User: The target is a helix-turn-helix transcriptional regulator from Bryobacteraceae, possibly just one domain of it: MTAPKQYPGGVKATLDTERTAKILAAVGDPIRLRFVQALLAETEMSSSAAAETLGVSLALLCHHARILVDAGVVGKRKEAQTAYYSLNRKILRDSLKGLV

The starting design is a 79-residue minibinder: DEEEEEDDEEILDEMEEALEKLAAYLEESASAEAAEDIRLARRYLKQVRYMKRMPNVDPDAIMILLISLLSLAHRVINQ

Predicted starting complex, target first:
Amino acid sequence: MTAPKQYPGGVKATLDTERTAKILAAVGDPIRLRFVQALLAETEMSSSAAAETLGVSLALLCHHARILVDAGVVGKRKEAQTAYYSLNRKILRDSLKGLV
Amino acid sequence: DEEEEEDDEEILDEMEEALEKLAAYLEESASAEAAEDIRLARRYLKQVRYMKRMPNVDPDAIMILLISLLSLAHRVINQ
């Protein structure tokens, strides 16, 4: 049986329904969308650099970063006492398969 | 030289298919609120088709367009 293909209004995430919905919700916020776009332009961003770039408080940045990390859209690594964020391109790519 | 870059052709094909489905869905709704979303979907579709004709597409350009597509899909689902 071929993979099910659904229109976006009735979108079915095939094998990853909950994951796809979480990814879409994570990138569907204006601040988080700008964060993701900034991470395309930069290889990595520290928490403070991301907050400065987005014009938001560090607390608000960390809140949004946590949502993106929980969805798998953004990866987080720590080096010494600094957190760095990067984009998980494969996860974004895989979410597209839930739409076709 | 070509390792896993076959995936770029596959992703562009899938993006085109997704955008065609989004546009068709929105056109069936025939709502005034969908008019802007239809224009965006068709603009992104034109960009995807242009990229498919290019011999070497910048992977970052593909990702930028993918992110735009996902944002549009989220908005359409939540109308």

Where do they meet?

Expert: The structures and binding outcomes discussed here are all computed predictions, not measurements. The binder's first and third helices cover a largely helical, nonpolar surface that includes target L24, V36, L40, L92, L96 and L99. Target R89, R93 and K97 offer positive charges to the binder's acidic residues. The starting design is our initial reference, and each design is made from and compared with the best so far.

User: What does L22W/Y25L/I77V do?

Expert: It is predicted to be very damaging, with no reliable binding pose. In the reference, binder L22 and Y25 in helix 1 have no stable target contact, and I77 in helix 3 only grazes target L24. The contacts don't explain the loss, though the binder's own packing may suffer.

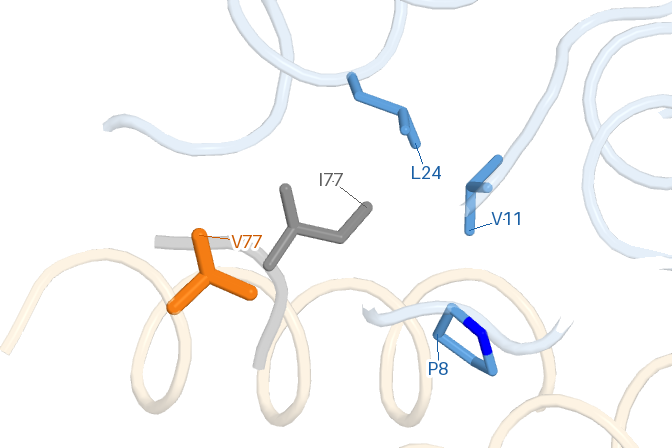
I77V overlaid on the reference pose near target P8, V11 and L24, with the old side chain gray, the new one orange and target residues blue. In every panel, a dashed line is a polar contact in that particular model; the text follows the consensus of the predictions, so the two can differ.

User: And E17W/H74W?

Expert: This pair is predicted to weaken binding, and its placement is uncertain. Binder E17 lies against target V100, and H74 against target L24 and G28. Glycine lets a neighbor approach the backbone closely, so tryptophan may be too bulky there, but neither mutation is tested alone.

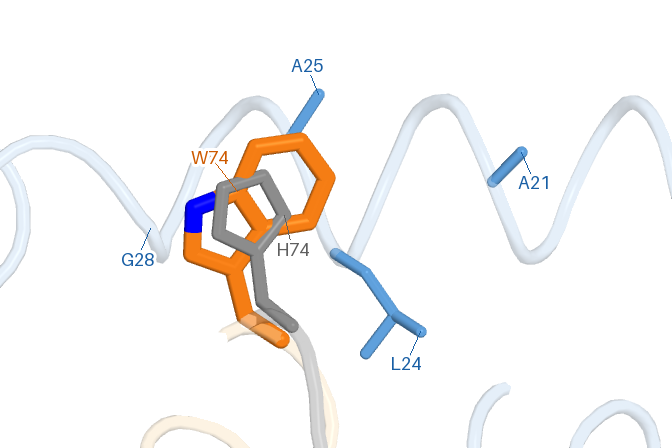
H74W beside target A21, L24, A25 and G28.

User: How does I11M/E17Q/Y25L fare?

Expert: It is predicted to weaken binding greatly, leaving no dependable pose. Binder I11 normally rests on target R93 and L96, and flexible methionine may fit less snugly. E17Q also removes a charge beside target V100, and Y25L recurs, so the cause is unresolved.

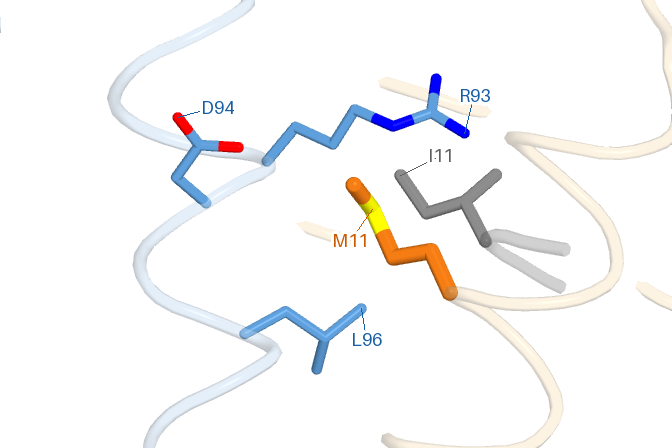
I11M superimposed on the reference pose near target R93, D94 and L96.

User: What about E10A/I67M?

Expert: The design is predicted to be damaging and does not dock convincingly. Alanine cannot keep binder E10's salt bridge to target K97, while methionine reshapes the side chain resting on target V36 and L40. Either could matter.

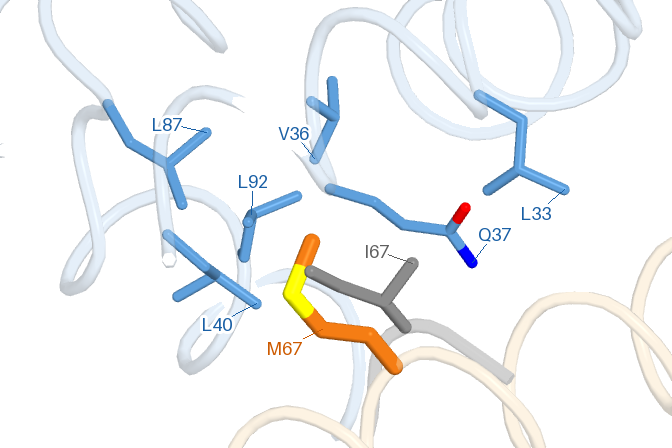
I67M overlaid on the reference pose near target L33, V36, Q37 and L40.

User: And E10L/K21Q?

Expert: These mutations are predicted to be severely damaging, with no trustworthy pose. Binder K21 only brushes target V100, whereas E10 pairs with target K97. Both designs that remove this acid do worse, suggesting that its charge helps, although each has a second mutation.

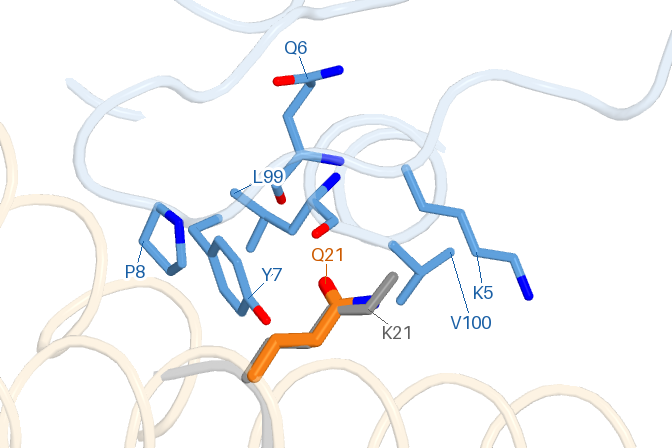
K21Q placed on the reference pose near target Y7, P8, L99 and V100.

User: What happens with M63Q/I77D?

Expert: It is predicted to weaken binding, and no clear pose emerges. Binder M63 sits among target L40, R89 and L92, a mostly greasy setting where glutamine may lack hydrogen-bond partners. I77D also puts a charge near target L24.

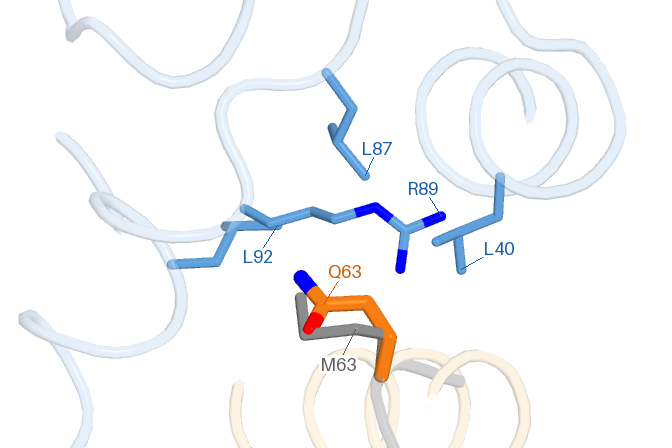
M63Q overlaid on the reference pose near target L40, R89 and L92.

User: How about K21F/L22E?

Expert: This is predicted to be damaging, with the binder's position unsettled. Binder K21 hardly reaches target V100 and L22 has no lasting target contact, so the interface offers little explanation. Replacing leucine with a charged residue might destabilize the binder's fold.

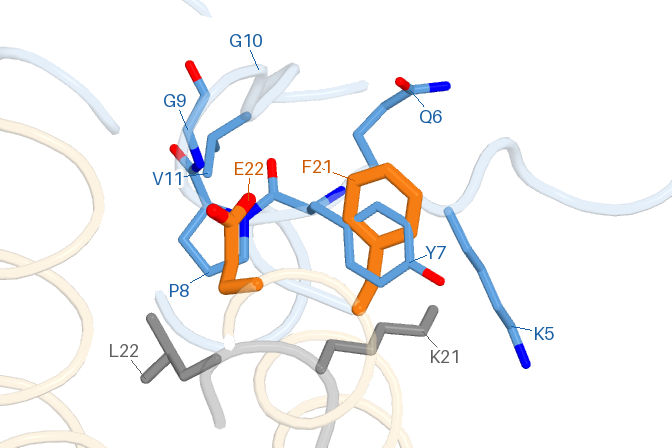
K21F and L22E superimposed on the reference pose near target Y7, P8 and G9.

User: What does K21R/L66F/H74L give?

Expert: A design predicted to weaken binding sharply, without a credible pose. K21R conserves charge at the rim. Phenylalanine may crowd target L92 and L96, which binder L66 touches, and leucine removes H74's polar ring beside target L24 and G28. Their effects cannot be separated.

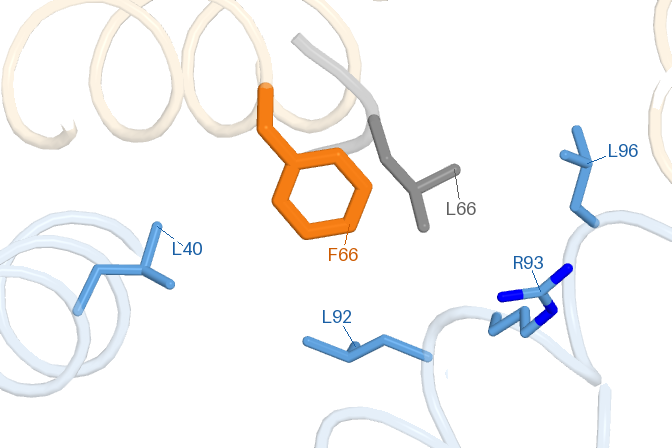
L66F overlaid on the reference pose near target L92, R93 and L96.

User: And D7Q/D60E/L66V?

Expert: The combination is predicted to be highly damaging and yields no reliable complex. Binder D7 pairs with target R93, and D60 with target R89; the mutations neutralize the first acid and lengthen the second. Valine also has less reach toward target L92 and L96. Any of these could contribute.

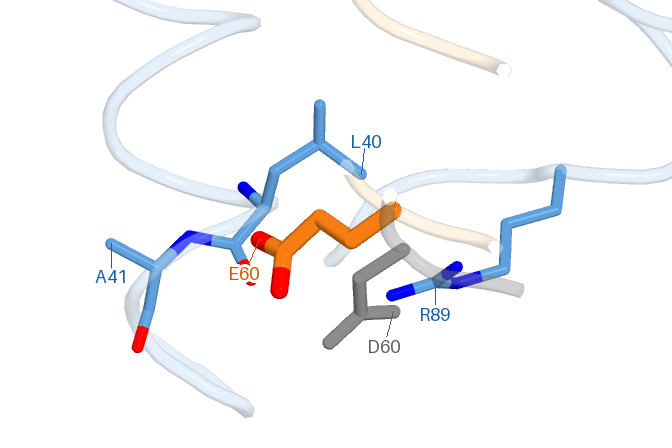
D60E placed on the reference pose near target L40, A41 and R89.

User: What about D7E/S68E/H74N?

Expert: It is predicted to strengthen binding and becomes the reference. Binder E7 keeps the salt bridge to target R93. S68 has no stable contact, while the longer E68 just reaches target Q37. N74 stays on target L24 but loses histidine's contact with G28. A small polar residue may suit that spot, though the gain belongs to the whole set.

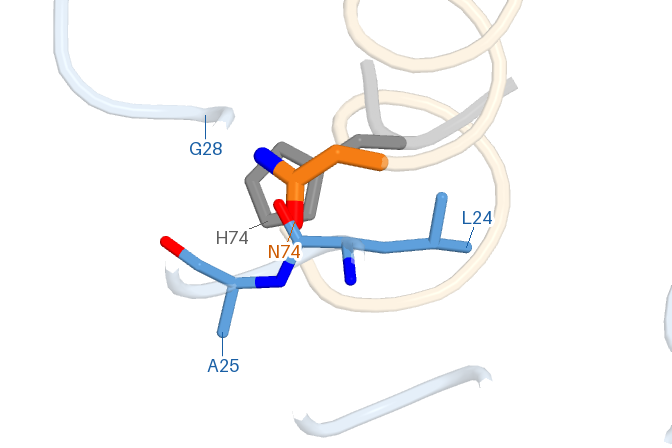
H74N beside target L24, A25 and G28.

User: How does L66A/L69Q do?

Expert: It is predicted to weaken binding drastically, leaving no convincing pose. Both binder leucines cover target L96, and L66 also meets target L92. Shrinking one and making the other polar probably strips away nonpolar packing.

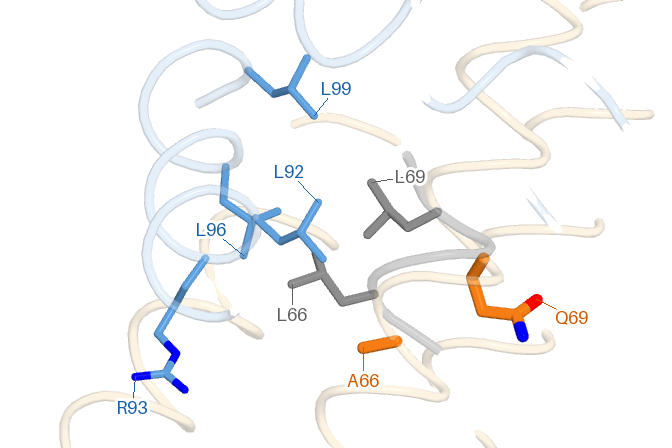
L66A and L69Q overlaid on the earlier pose near target L92, L96 and L99.

User: And M63F/I64F?

Expert: This pair is predicted to be strongly advantageous and is carried forward as the reference. Binder F63 keeps methionine's partners, target L40, R89 and L92, while F64 retains target L40 and adds Q37. Broad, rigid rings plausibly cover this patch more fully, though their shares are unknown. Elsewhere, binder E14 gains a salt bridge to target R93, I67 gains target Q37, and L69 leaves target L96.

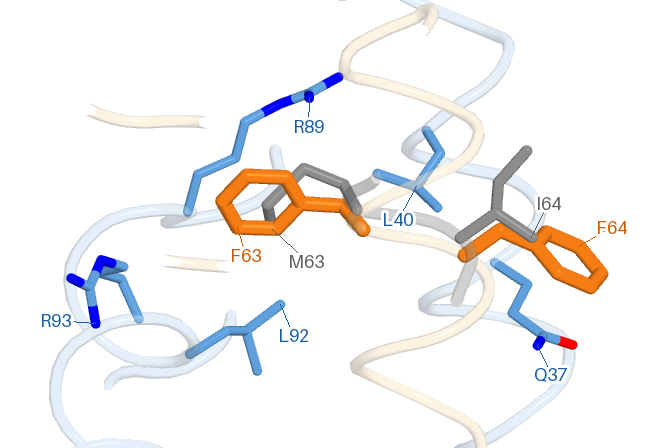
M63F and I64F with target Q37, L40, R89 and L92.

User: What does A18V/I67V do?

Expert: It is predicted to strengthen binding, so it replaces the reference. Binder A18 only skims the target, whereas V18 settles on target L96, L99 and V100, perhaps filling a nonpolar gap. V67 keeps target L33, V36 and Q37 but gives up L40 and L92. Binder F64 gains a backbone hydrogen bond to target Q37, while binder E17 and A73 loosen from target V100 and L99, respectively.

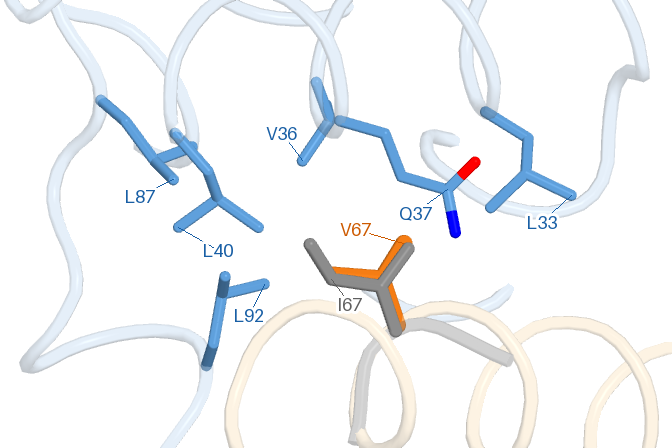
I67V among target L33, V36, Q37, L40 and L92.

User: How about L66I/S71A?

Expert: It is predicted to be tolerated, with about the same binding, and is not kept. Binder I66 holds target L96 but loses L92, and A71 touches target L33 as serine does. New contacts from binder F63 to target R93 and binder L69 to target L96 may compensate.

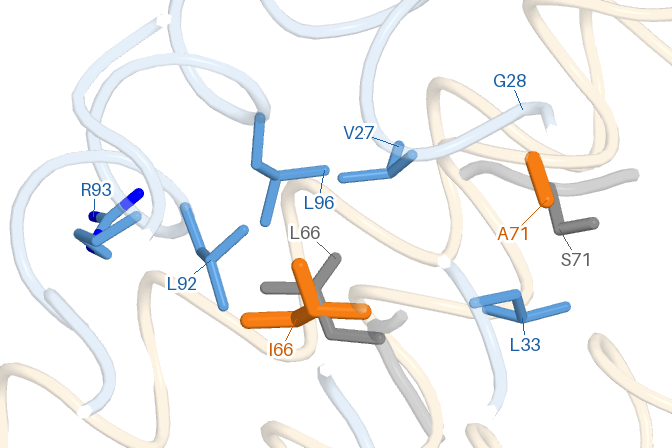
L66I and S71A with target L33, L92 and L96.

User: And I11L/K52M?

Expert: These are predicted to be very damaging, with no dependable pose. Binder I11 rests on target R93, while K52 in helix 2 has no regular target contact. Isoleucine's particular shape may matter, as the I11M design also hints, but an indirect effect of K52M is possible.

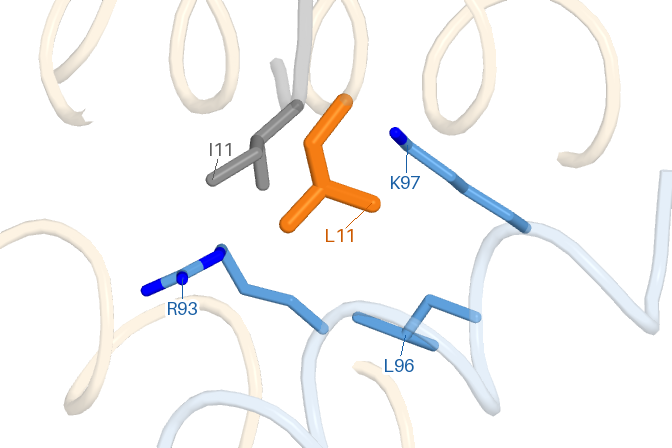
I11L beside target R93, L96 and K97.

User: What happens with I11E/E14W/E68T?

Expert: The set is predicted to weaken binding severely, and docking is unreliable. In the reference, binder I11 leans on target R93, E14 bridges to that arginine and touches target L96 and V100, and E68 hydrogen-bonds to target Q37. Tryptophan cannot form the salt bridge, threonine may fall short of Q37, and the new acid at 11 evidently does not rescue the design.

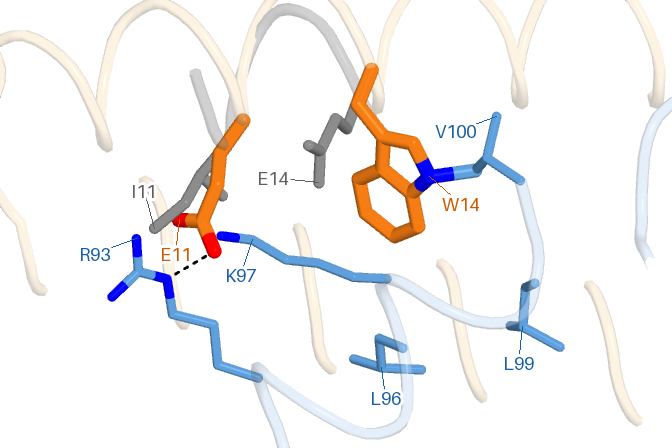
E14W and I11E beside target R93, L96 and V100.

User: What about E17I/M51A/V67I?

Expert: It is predicted to be tolerated, with no clear gain, so the reference stays. Binder position 17 still just grazes target V100, and 51 remains off the interface. I67 regains target L40 and L92, while binder L70 loses target S95. Restoring isoleucine changes little here, suggesting that A18V drives the earlier gain, though the accompanying mutations leave some doubt.

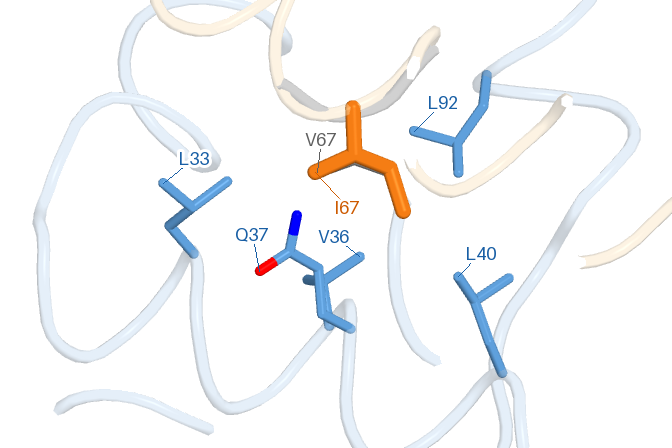
V67I among target L33, V36, Q37, L40 and L92.

User: And V67W/E68H/N74V?

Expert: This is predicted to be extremely damaging, with no trustworthy pose. Tryptophan may overfill binder V67's place against target L33, V36 and Q37. Histidine may disrupt E68's hydrogen bond to target Q37, and valine cannot make the one that N74, in the current reference, forms with the backbone of target A25.

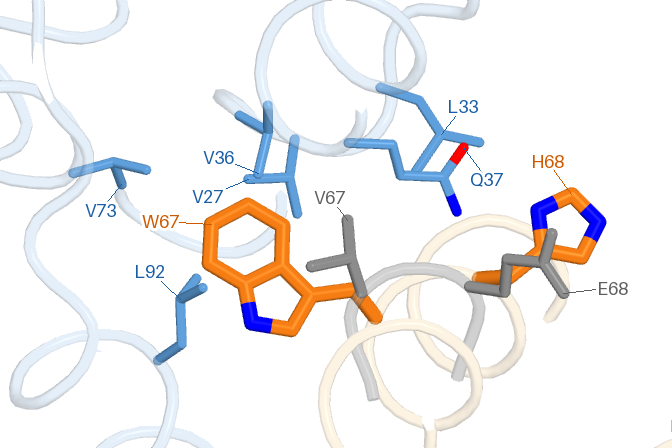
V67W and E68H overlaid on the reference pose near target L33, V36 and Q37.

User: Which design is best overall?

Expert: The one carrying D7E/A18V/M63F/I64F/I67V/S68E/H74N, which has a confidently modelled interface and is predicted to bind far better than the start: DEEEEEEDEEILDEMEEVLEKLAAYLEESASAEAAEDIRLARRYLKQVRYMKRMPNVDPDAIFFLLVELLSLANRVINQ

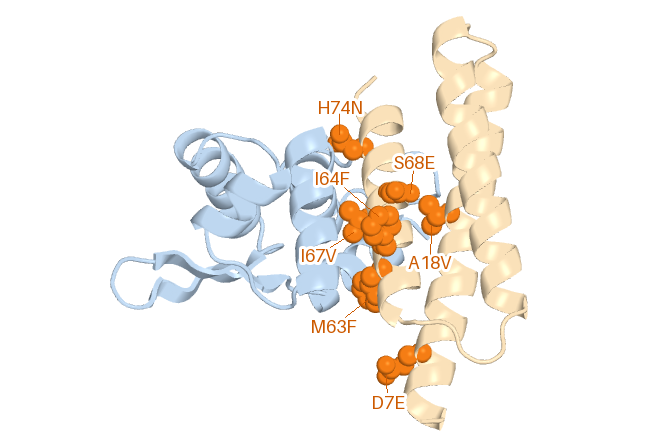
The final complex, with the target pale blue, the binder pale orange and side chains that differ from the start as orange spheres.

User: What does this target want from a binder?

Expert: The predictions favor a nonpolar center with polar edges, although mutations come in groups and individual preferences are inferred. On binder helix 3, they favor phenylalanines at 63 and 64 around target L40, leucine or isoleucine at 66 against target L96, and valine or isoleucine at 67 against target L33 and V36. Binder L70 covers target L24 and L92. On helix 1, they favor isoleucine at 11 against target R93, with M15 and V18 on target L96 and V18 also reaching target L99 and V100.

At the edges, they favor acids at binder 10 and 14, which both pair with target R93 in the final model, and at 60 for target R89. Binder E68 and N74 supply hydrogen bonds to target Q37 and the backbone of target A25.

The predictions argue against removing those acids, putting glutamine at binder 63, using phenylalanine, valine or alanine at 66, or placing tryptophan at 67 or a nonpolar residue at 74. Changes at binder 22 and 25 also call for caution, since they appear only in designs predicted to bind worse, despite making no stable contact with the target.